A nanobody against prophage pi2 protein 37

A glutamate on one of the target's helices lay at the heart of this site, with apolar side chains close by and more acidic ones farther out. The target was prophage pi2 protein 37 from Allobaculum stercoricanis, possibly a single domain of it, and the binder was a nanobody. All structures and binding outcomes described here were computed, not measured.

Target: MSTPADQLDAEIERILKMAKLKADDELKDIKKTIAKETAEVAKEHAPSRHANGYKSTLTYKAKGDGYVVYSKGKGQLTHLLEFGHAIAGGTGKTRAFPHFSIALEHALKRTEEELEKIEL

Starting nanobody: QVQLVESGGGLVQPGGSLRLSCAASGFKLKLRINYWVRQAPGKGPEWLSHMDLDPSDTKYTDSVKGRFTISRDNAKNTLYLQMNSLKPDDTAVYYCVAQSVLRRDVYYWGQGTQVTVSS

Modelled complex:
């Protein structure tokens, strides 16, 4: 599953390339800061009850030249919690808990703010 | 705060020229897609021209192609529209617009500047 940090890395590289910008060490620090914040926002909006400890598993780690935000060990629950799922034997659906979608919006806003600060 | 301020409008005779300016504050134009939009009396908005992140990537609607030129001065954080061979049909309020690339539904609009082309 694509994470907010993975999508963000691609958009940052597009901006730098299209605008012919260079920002080596500052970019790495920005990516780390935003990944940490993104994990915190996702955790803040993730369910704690009836989710088998899912909320506490949300974290970030380095991957390649960037970072990823993910569930350590319970990633298989992410889609079901984000969007809800059909209840077996009936017509009902479980409640959705948007958390990565909210975290992505935060990450995009914060990245834009940090890119404004770079000497370009 | 974030602001776009247009200037350079006014009254001009047909065949004349004007240069519109749009000064941005609170954000950098070069990190956005930049547009000029006009709205004539009783008509909907017309998106005339834009400049993508790569400043050589510019587009124009057919009605102004060859007559209008979009440009940007990054040091002054200012967008320009050079308007030549003006016609009465170019009479409108002209707006500067900047679109966030990362937050694609976020647009910043100026208040507009009036251009009137009349004998």
């Amino acid at each position: 599953m694509s994470t907010p940090a993975d999508q963000l890395d691609a958009e940052i590289e597009r901006i730098l390339k299209m605008a012919k910008l260079k920002a080596d060490d500052e970019l790495k620090d920005i990516k780390k800061t935003i990944a940490k914040e993104t994990a915190e926002v996702a955790k803040e909006h993730a369910p704690s009850r009836h989710a088998n400890g899912y909320k506490s598993t949300l974290t970030y780690k380095a991957k390649g030249d960037g970072y990823v935000v993910y569930s350590k060990g319970k990633g298989q629950l992410t889609h079901l919690l984000e969007f809800g799922h059909a209840i077996a034997g009936g017509t009902g659906k479980t409640r959705a808990f948007p958390h990565f979608s909210i975290a992505l919006e935060h990450a995009l806003k914060r990245t834009e703010e940090e890119l404004e600060k770079i000497e370009l | 705060q974030v602001q776009l301020v247009e200037s350079g409008g006014g009254l001009v005779q047909p065949g004349g020229s004007l240069r519109l300016s749009c000064a941005a504050s609170g954000f950098k134009l070069k990190l956005r897609i930049n547009y000029w939009v006009r709205q004539a009396p009783g008509k909907g908005p017309e998106w005339l021209s834009h400049m993508d992140l790569d400043p050589s990537d510019t587009k124009y609607t057919d009605s102004v192609k060859g007559r209008f030129t979009i440009s940007r001065d990054n040091a002054k954080n200012t967008l320009y529209l050079q308007m030549n061979s003006l016609k009465p049909d170019d009479t409108a309020v002209y707006y500067c617009v900047a679109q966030s690339v990362l937050r694609r539904d976020v647009y910043y609009w100026g208040q507009g500047t009036q251009v009137t082309v009349s004998s």

Residues are numbered sequentially along each chain, not by an antibody scheme. The central glutamate, Glu112, initially formed salt bridges with the binder's Arg32 and Arg103 and a hydrogen bond with its Ser100. The binder's CDR1 loop lay over the target's C-terminal end, CDR2 met Ile15 and Met18, and CDR3 spanned the helical surface from Glu11 to Glu112. Each round began from the current lead, the best design up to that point.

The first round tried K30R in CDR1, where the lysine rested against the target's Leu120. The substitution seemed to do nothing for predicted binding and was set aside. Arginine made the same contact, probably because both residues offer a long aliphatic stem.

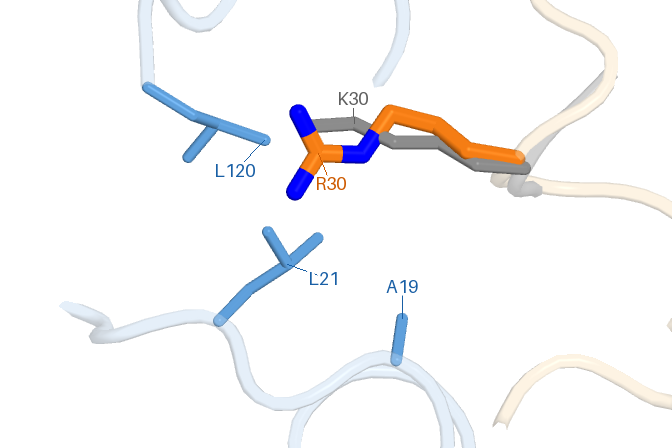
K30R beside the target's Ala19, Leu21 and Leu120, with the old side chain gray, the new one orange and target residues blue. Dashes in these pictures mark polar contacts in a single prediction; the discussion ignores those that don't recur across predictions.

R104K altered a CDR3 arginine that had no consistent partner on the target. Relative to the current lead, the modelled association was essentially unchanged, and arginine stayed. The lysine lay near the target's like-charged Arg14, while the binder's Leu53 gained contact with Ala19.

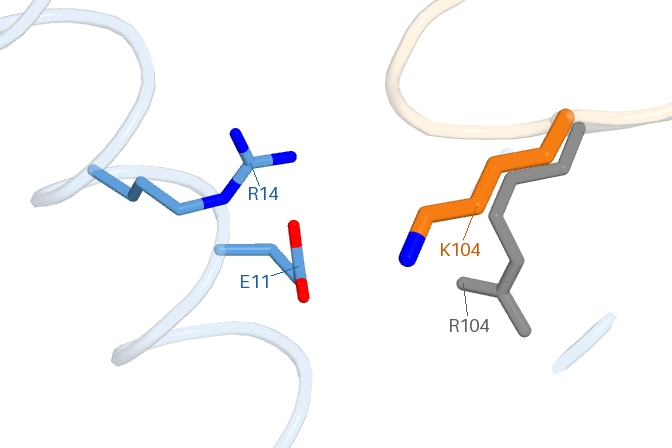
R104K with the target's Glu11 and Arg14.

The next round combined K30R with L53P in CDR2. Lys30 had touched the target's Leu120, and Leu53 its Ile15 and Met18. According to the model, the pair enhanced recognition, and it became the current lead. Pro53 sat against Met18 and Ala19, and Arg30 added a hydrogen bond to the backbone of Ile118. The binder's Leu31, Asp54 and Val101 gained contacts with Ile15, Lys20 and Arg14 respectively, although Lys28 lost backbone partners. Since K30R alone had been neutral, proline probably made the difference, at least alongside Arg30, perhaps by stiffening CDR2 in a suitable shape.

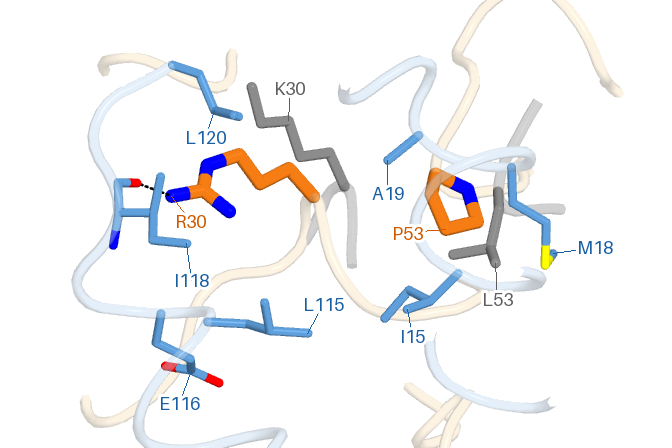
K30R and L53P with the target's Ile15, Met18, Ala19, Ile118 and Leu120.

F27H was then paired with L102M. In CDR1, Phe27 only grazed the target's Glu116, whereas Leu102 in CDR3 nestled among Glu11, Ile15, Leu108, Thr111 and Glu112. Predicted binding deteriorated, and neither was kept. His27 remained marginal, and Met102 exchanged Ile15 for Ile12. Branched leucine may fill this space better than flexible methionine, but the two effects could not be separated.

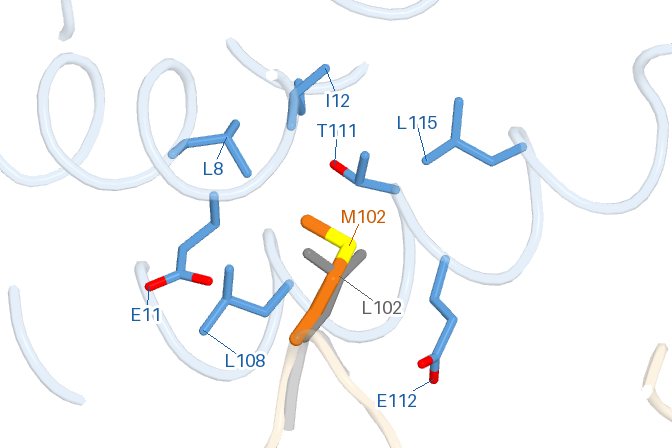
L102M among the target's Glu11, Ile12, Leu108, Thr111 and Glu112.

R32D and D54T followed together. Arg32 in CDR1 had salt bridges to the target's Glu112 and Glu116, and Asp54 in CDR2 had one to Lys20, besides a backbone hydrogen bond with Met18. Predicted engagement fell sharply, and the pair was rejected. The model could not place this nanobody reliably. Putting an acid near two glutamates and removing the partner of a lysine were both plausible causes.

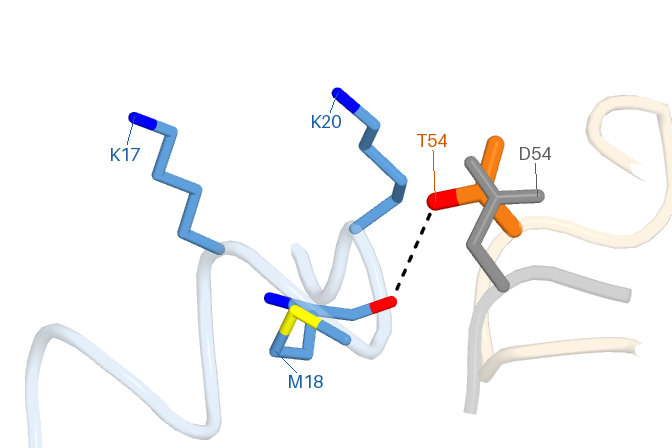
D54T with the target's Lys17, Met18 and Lys20.

S100Y replaced the CDR3 serine that hydrogen-bonded to the target's Glu112. This variant was expected to bind better and became the current lead. Tyrosine lay against Glu112, the binder's Val101 gained a backbone hydrogen bond to that residue, and Lys28 recovered its bonds to the backbone of Glu116 and Ile118. Arg32 let go of Glu112, and Leu31 of Ile15. The broad ring and the added hydrogen bonds apparently outweighed those losses.

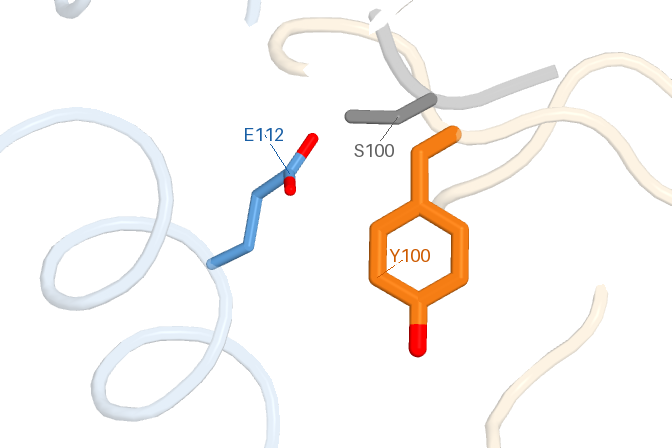
S100Y beside the target's Glu112.

R104S shortened an arginine that by now formed a salt bridge with the target's Glu11, despite lying near Arg14. The substitution seemed to hurt predicted binding and was dropped. Serine found no lasting partner, and the binder's Asp52 lost contact with Met18. Attraction to Glu11 had probably been worth more than any repulsion from Arg14, which would also fit the earlier tolerance of lysine.

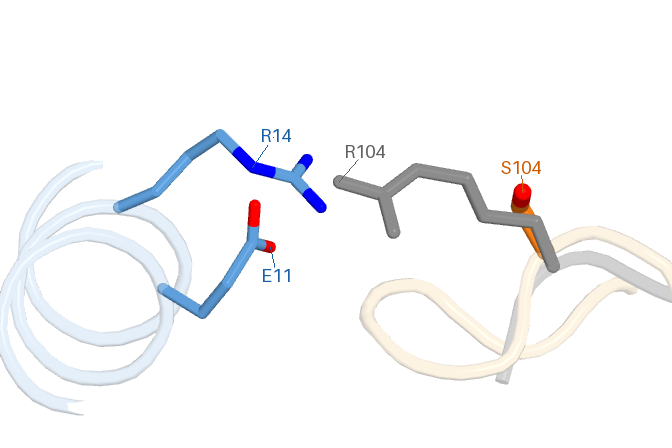
R104S with the target's Glu11 and Arg14.

R32K changed a residue whose remaining salt bridge was to the target's Glu116. It strengthened the modelled association and was carried forward into the current lead. Lysine kept the bridge, while the binder's Lys28 shifted its packing from Glu116 to Leu120. So small a rearrangement did not clearly explain the gain.

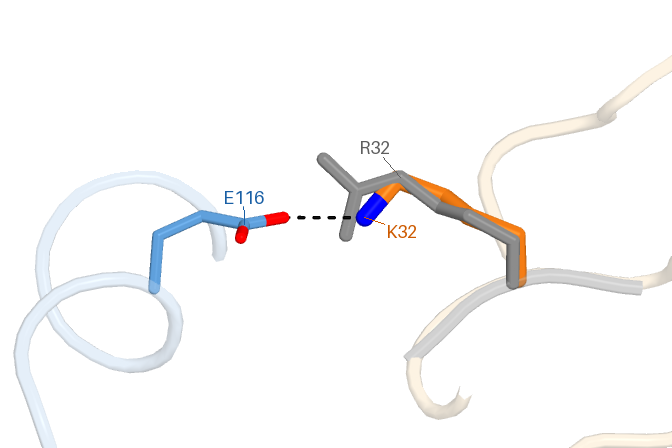
R32K beside the target's Glu116.

R103D reversed the charge of the CDR3 arginine that leaned on the target's Lys109 and paired with Glu112. In the model, recognition was severely impaired, so the substitution was discarded. No trustworthy arrangement of the complex emerged. Aspartate presumably replaced attraction to Glu112 with repulsion.

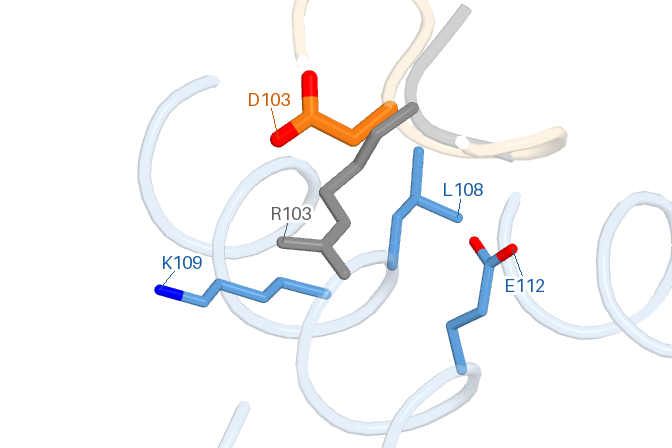
R103D with the target's Leu108, Lys109 and Glu112.

R103H put a short, mostly neutral ring in place of the same arginine, the partner of the target's Lys109 and Glu112. Predicted binding dropped far below that of the current lead, which stood. Histidine hydrogen-bonded to the target's Glu105 and reached Glu112 through a backbone hydrogen bond. These were apparently poor compensation for the salt bridge.

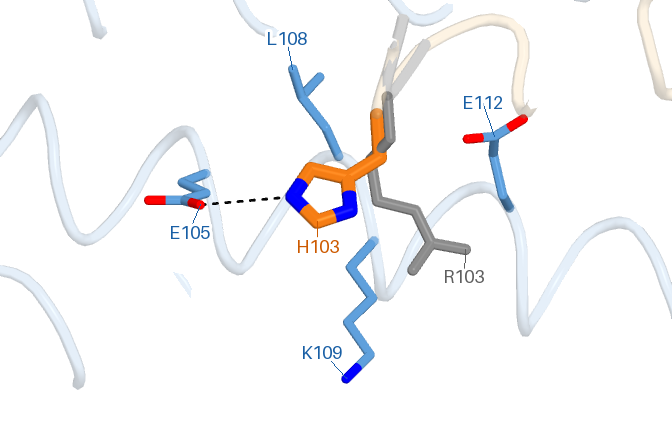
R103H with the target's Glu105, Leu108, Lys109 and Glu112.

Another round joined D54V with Y100K. Asp54 had engaged the target's Met18 backbone and Lys20, and Tyr100 had covered Glu112. Computed engagement was greatly reduced, and both were dropped. The binding position was too uncertain for contacts to be read. Loss of the Lys20 salt bridge, of the aromatic ring, or of both could have been responsible.

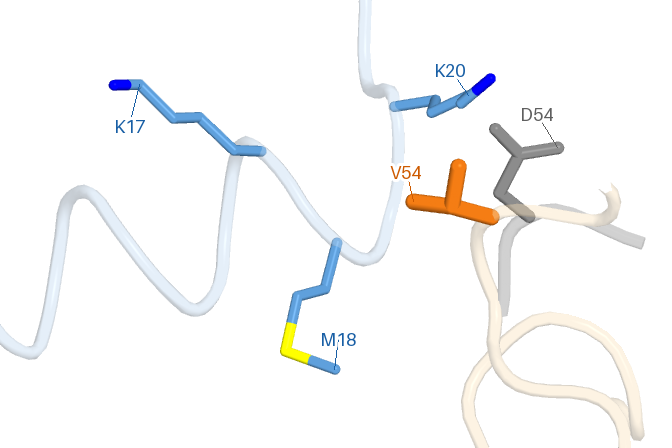
D54V with the target's Lys17, Met18 and Lys20.

L31I exchanged isomers in CDR1, where leucine touched the target's Leu115, Glu116 and Leu120. The variant was predicted to bind less well and was not retained. Isoleucine met Ile15 and Glu116 but missed both leucines, and the binder's Lys28 lost Leu120 and a hydrogen bond to the Glu116 backbone. Branching nearer the main chain probably fitted this patch less well, despite similar hydrophobicity.

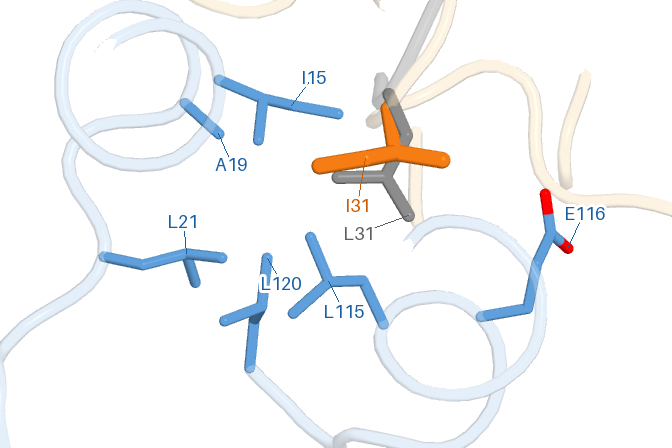
L31I with the target's Ile15, Leu115, Glu116 and Leu120.

R103K preserved the charge of the arginine that contacted the target's Lys109 and Glu112. It greatly weakened the modelled association, and arginine remained. Lysine lay along Leu108 and Lys109 but formed its salt bridge with Glu105 instead, and the binder's Lys28 and Leu31 both lost Leu120. Charge alone was evidently insufficient, and the reach and forked geometry of arginine may have been needed to hold Glu112.

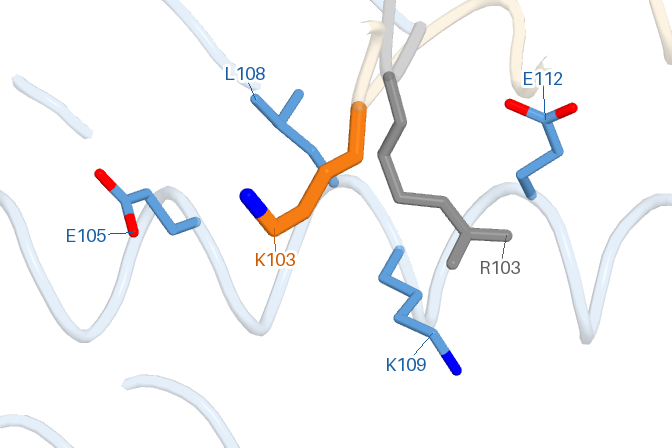
R103K with the target's Glu105, Leu108, Lys109 and Glu112.

F27Y and K32S were made together in CDR1, where Phe27 brushed the target's Glu116 and Lys32 formed a salt bridge with it. The model indicated much poorer recognition, and the pair was rejected. It offered no dependable placement of the nanobody. The missing positive charge was a reasonable suspect, though the tyrosine could not be excluded.

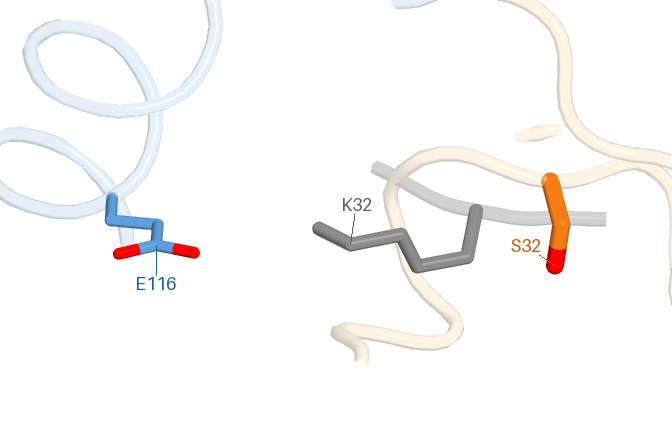
K32S beside the target's Glu116.

R103W introduced a large aromatic group where arginine met the target's Lys109 and Glu112. Predicted binding deteriorated steeply, leaving the current lead in place. Tryptophan still touched Lys109 and had a backbone hydrogen bond to Glu112. The binder's Lys32 gained a salt bridge to Glu112, while Asp54 lost packing against Lys20. Neither bulk nor a bridge from another loop seemed able to stand in for that of Arg103.

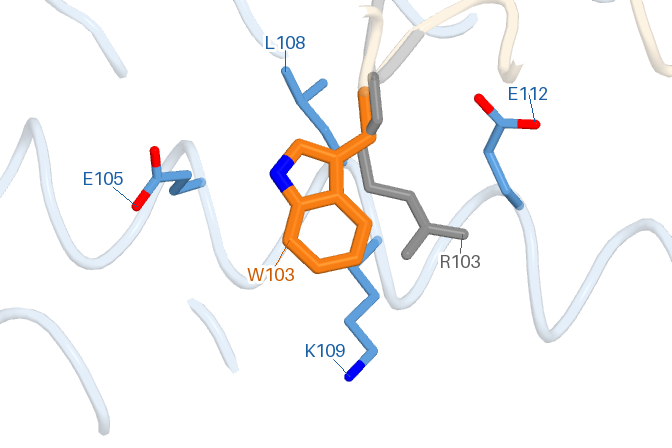
R103W with the target's Glu105, Leu108, Lys109 and Glu112.

K28M and R104I removed two positive charges. Lys28 in CDR1 had hydrogen-bonded to the target's Glu116 and touched Leu120, and Arg104 had paired with Glu11. Computed engagement was far lower, and neither was adopted. Met28 kept a backbone hydrogen bond and lay against Glu116, but both it and the binder's Leu31 missed Leu120, and Ile104 had no stable contact. Losing the Glu11 bridge probably contributed, as with R104S, though its share was unknown.

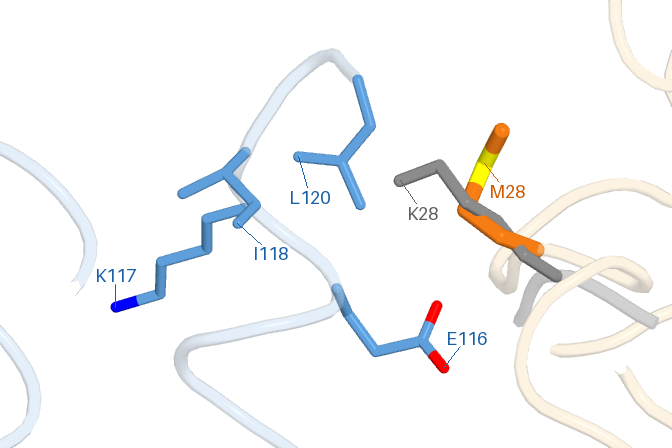
K28M with the target's Glu116, Lys117, Ile118 and Leu120.

The best design overall carried K30R, R32K, L53P and S100Y. It was predicted to bind far better than the starting nanobody, with a confidently modelled interface.

Final nanobody: QVQLVESGGGLVQPGGSLRLSCAASGFKLRLKINYWVRQAPGKGPEWLSHMDPDPSDTKYTDSVKGRFTISRDNAKNTLYLQMNSLKPDDTAVYYCVAQYVLRRDVYYWGQGTQVTVSS

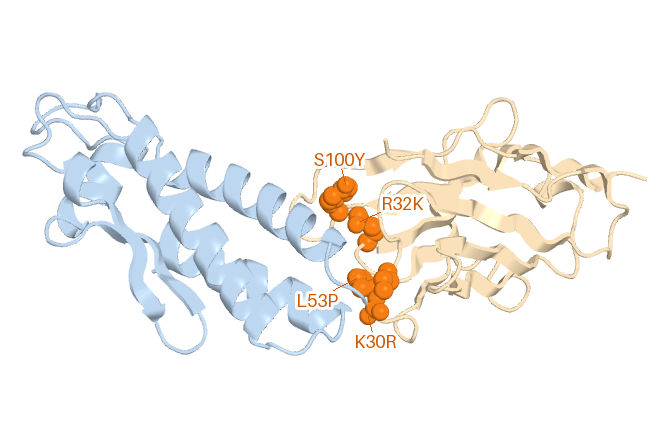
The final complex, with the target pale blue, the binder pale orange and side chains that differ from the start as orange spheres.

The predictions favored a binder that met this target's glutamates with well-placed positive charges. Arginine at binder position 103, paired with Glu112, was the clearest preference, since aspartate, histidine, lysine and tryptophan all fared far worse. Lysine was preferred to arginine at 32, facing Glu116, and a long basic side chain suited 104, near Glu11.

Around these charges, the model favored close-fitting shapes: tyrosine at 100 against Glu112, proline at 53 against Met18 and Ala19, and leucine rather than isoleucine at 31 against Leu115 and Leu120. Either lysine or arginine served at 30. Leu102 between the helices, Asp54 opposite Lys20 and Lys28 at the target's C-terminal end also appeared worth keeping, although they were changed only in pairs. The predictions argued against acidic or uncharged replacements for the basic residues facing the glutamates, and against assuming that a chemically similar side chain would keep the same partners.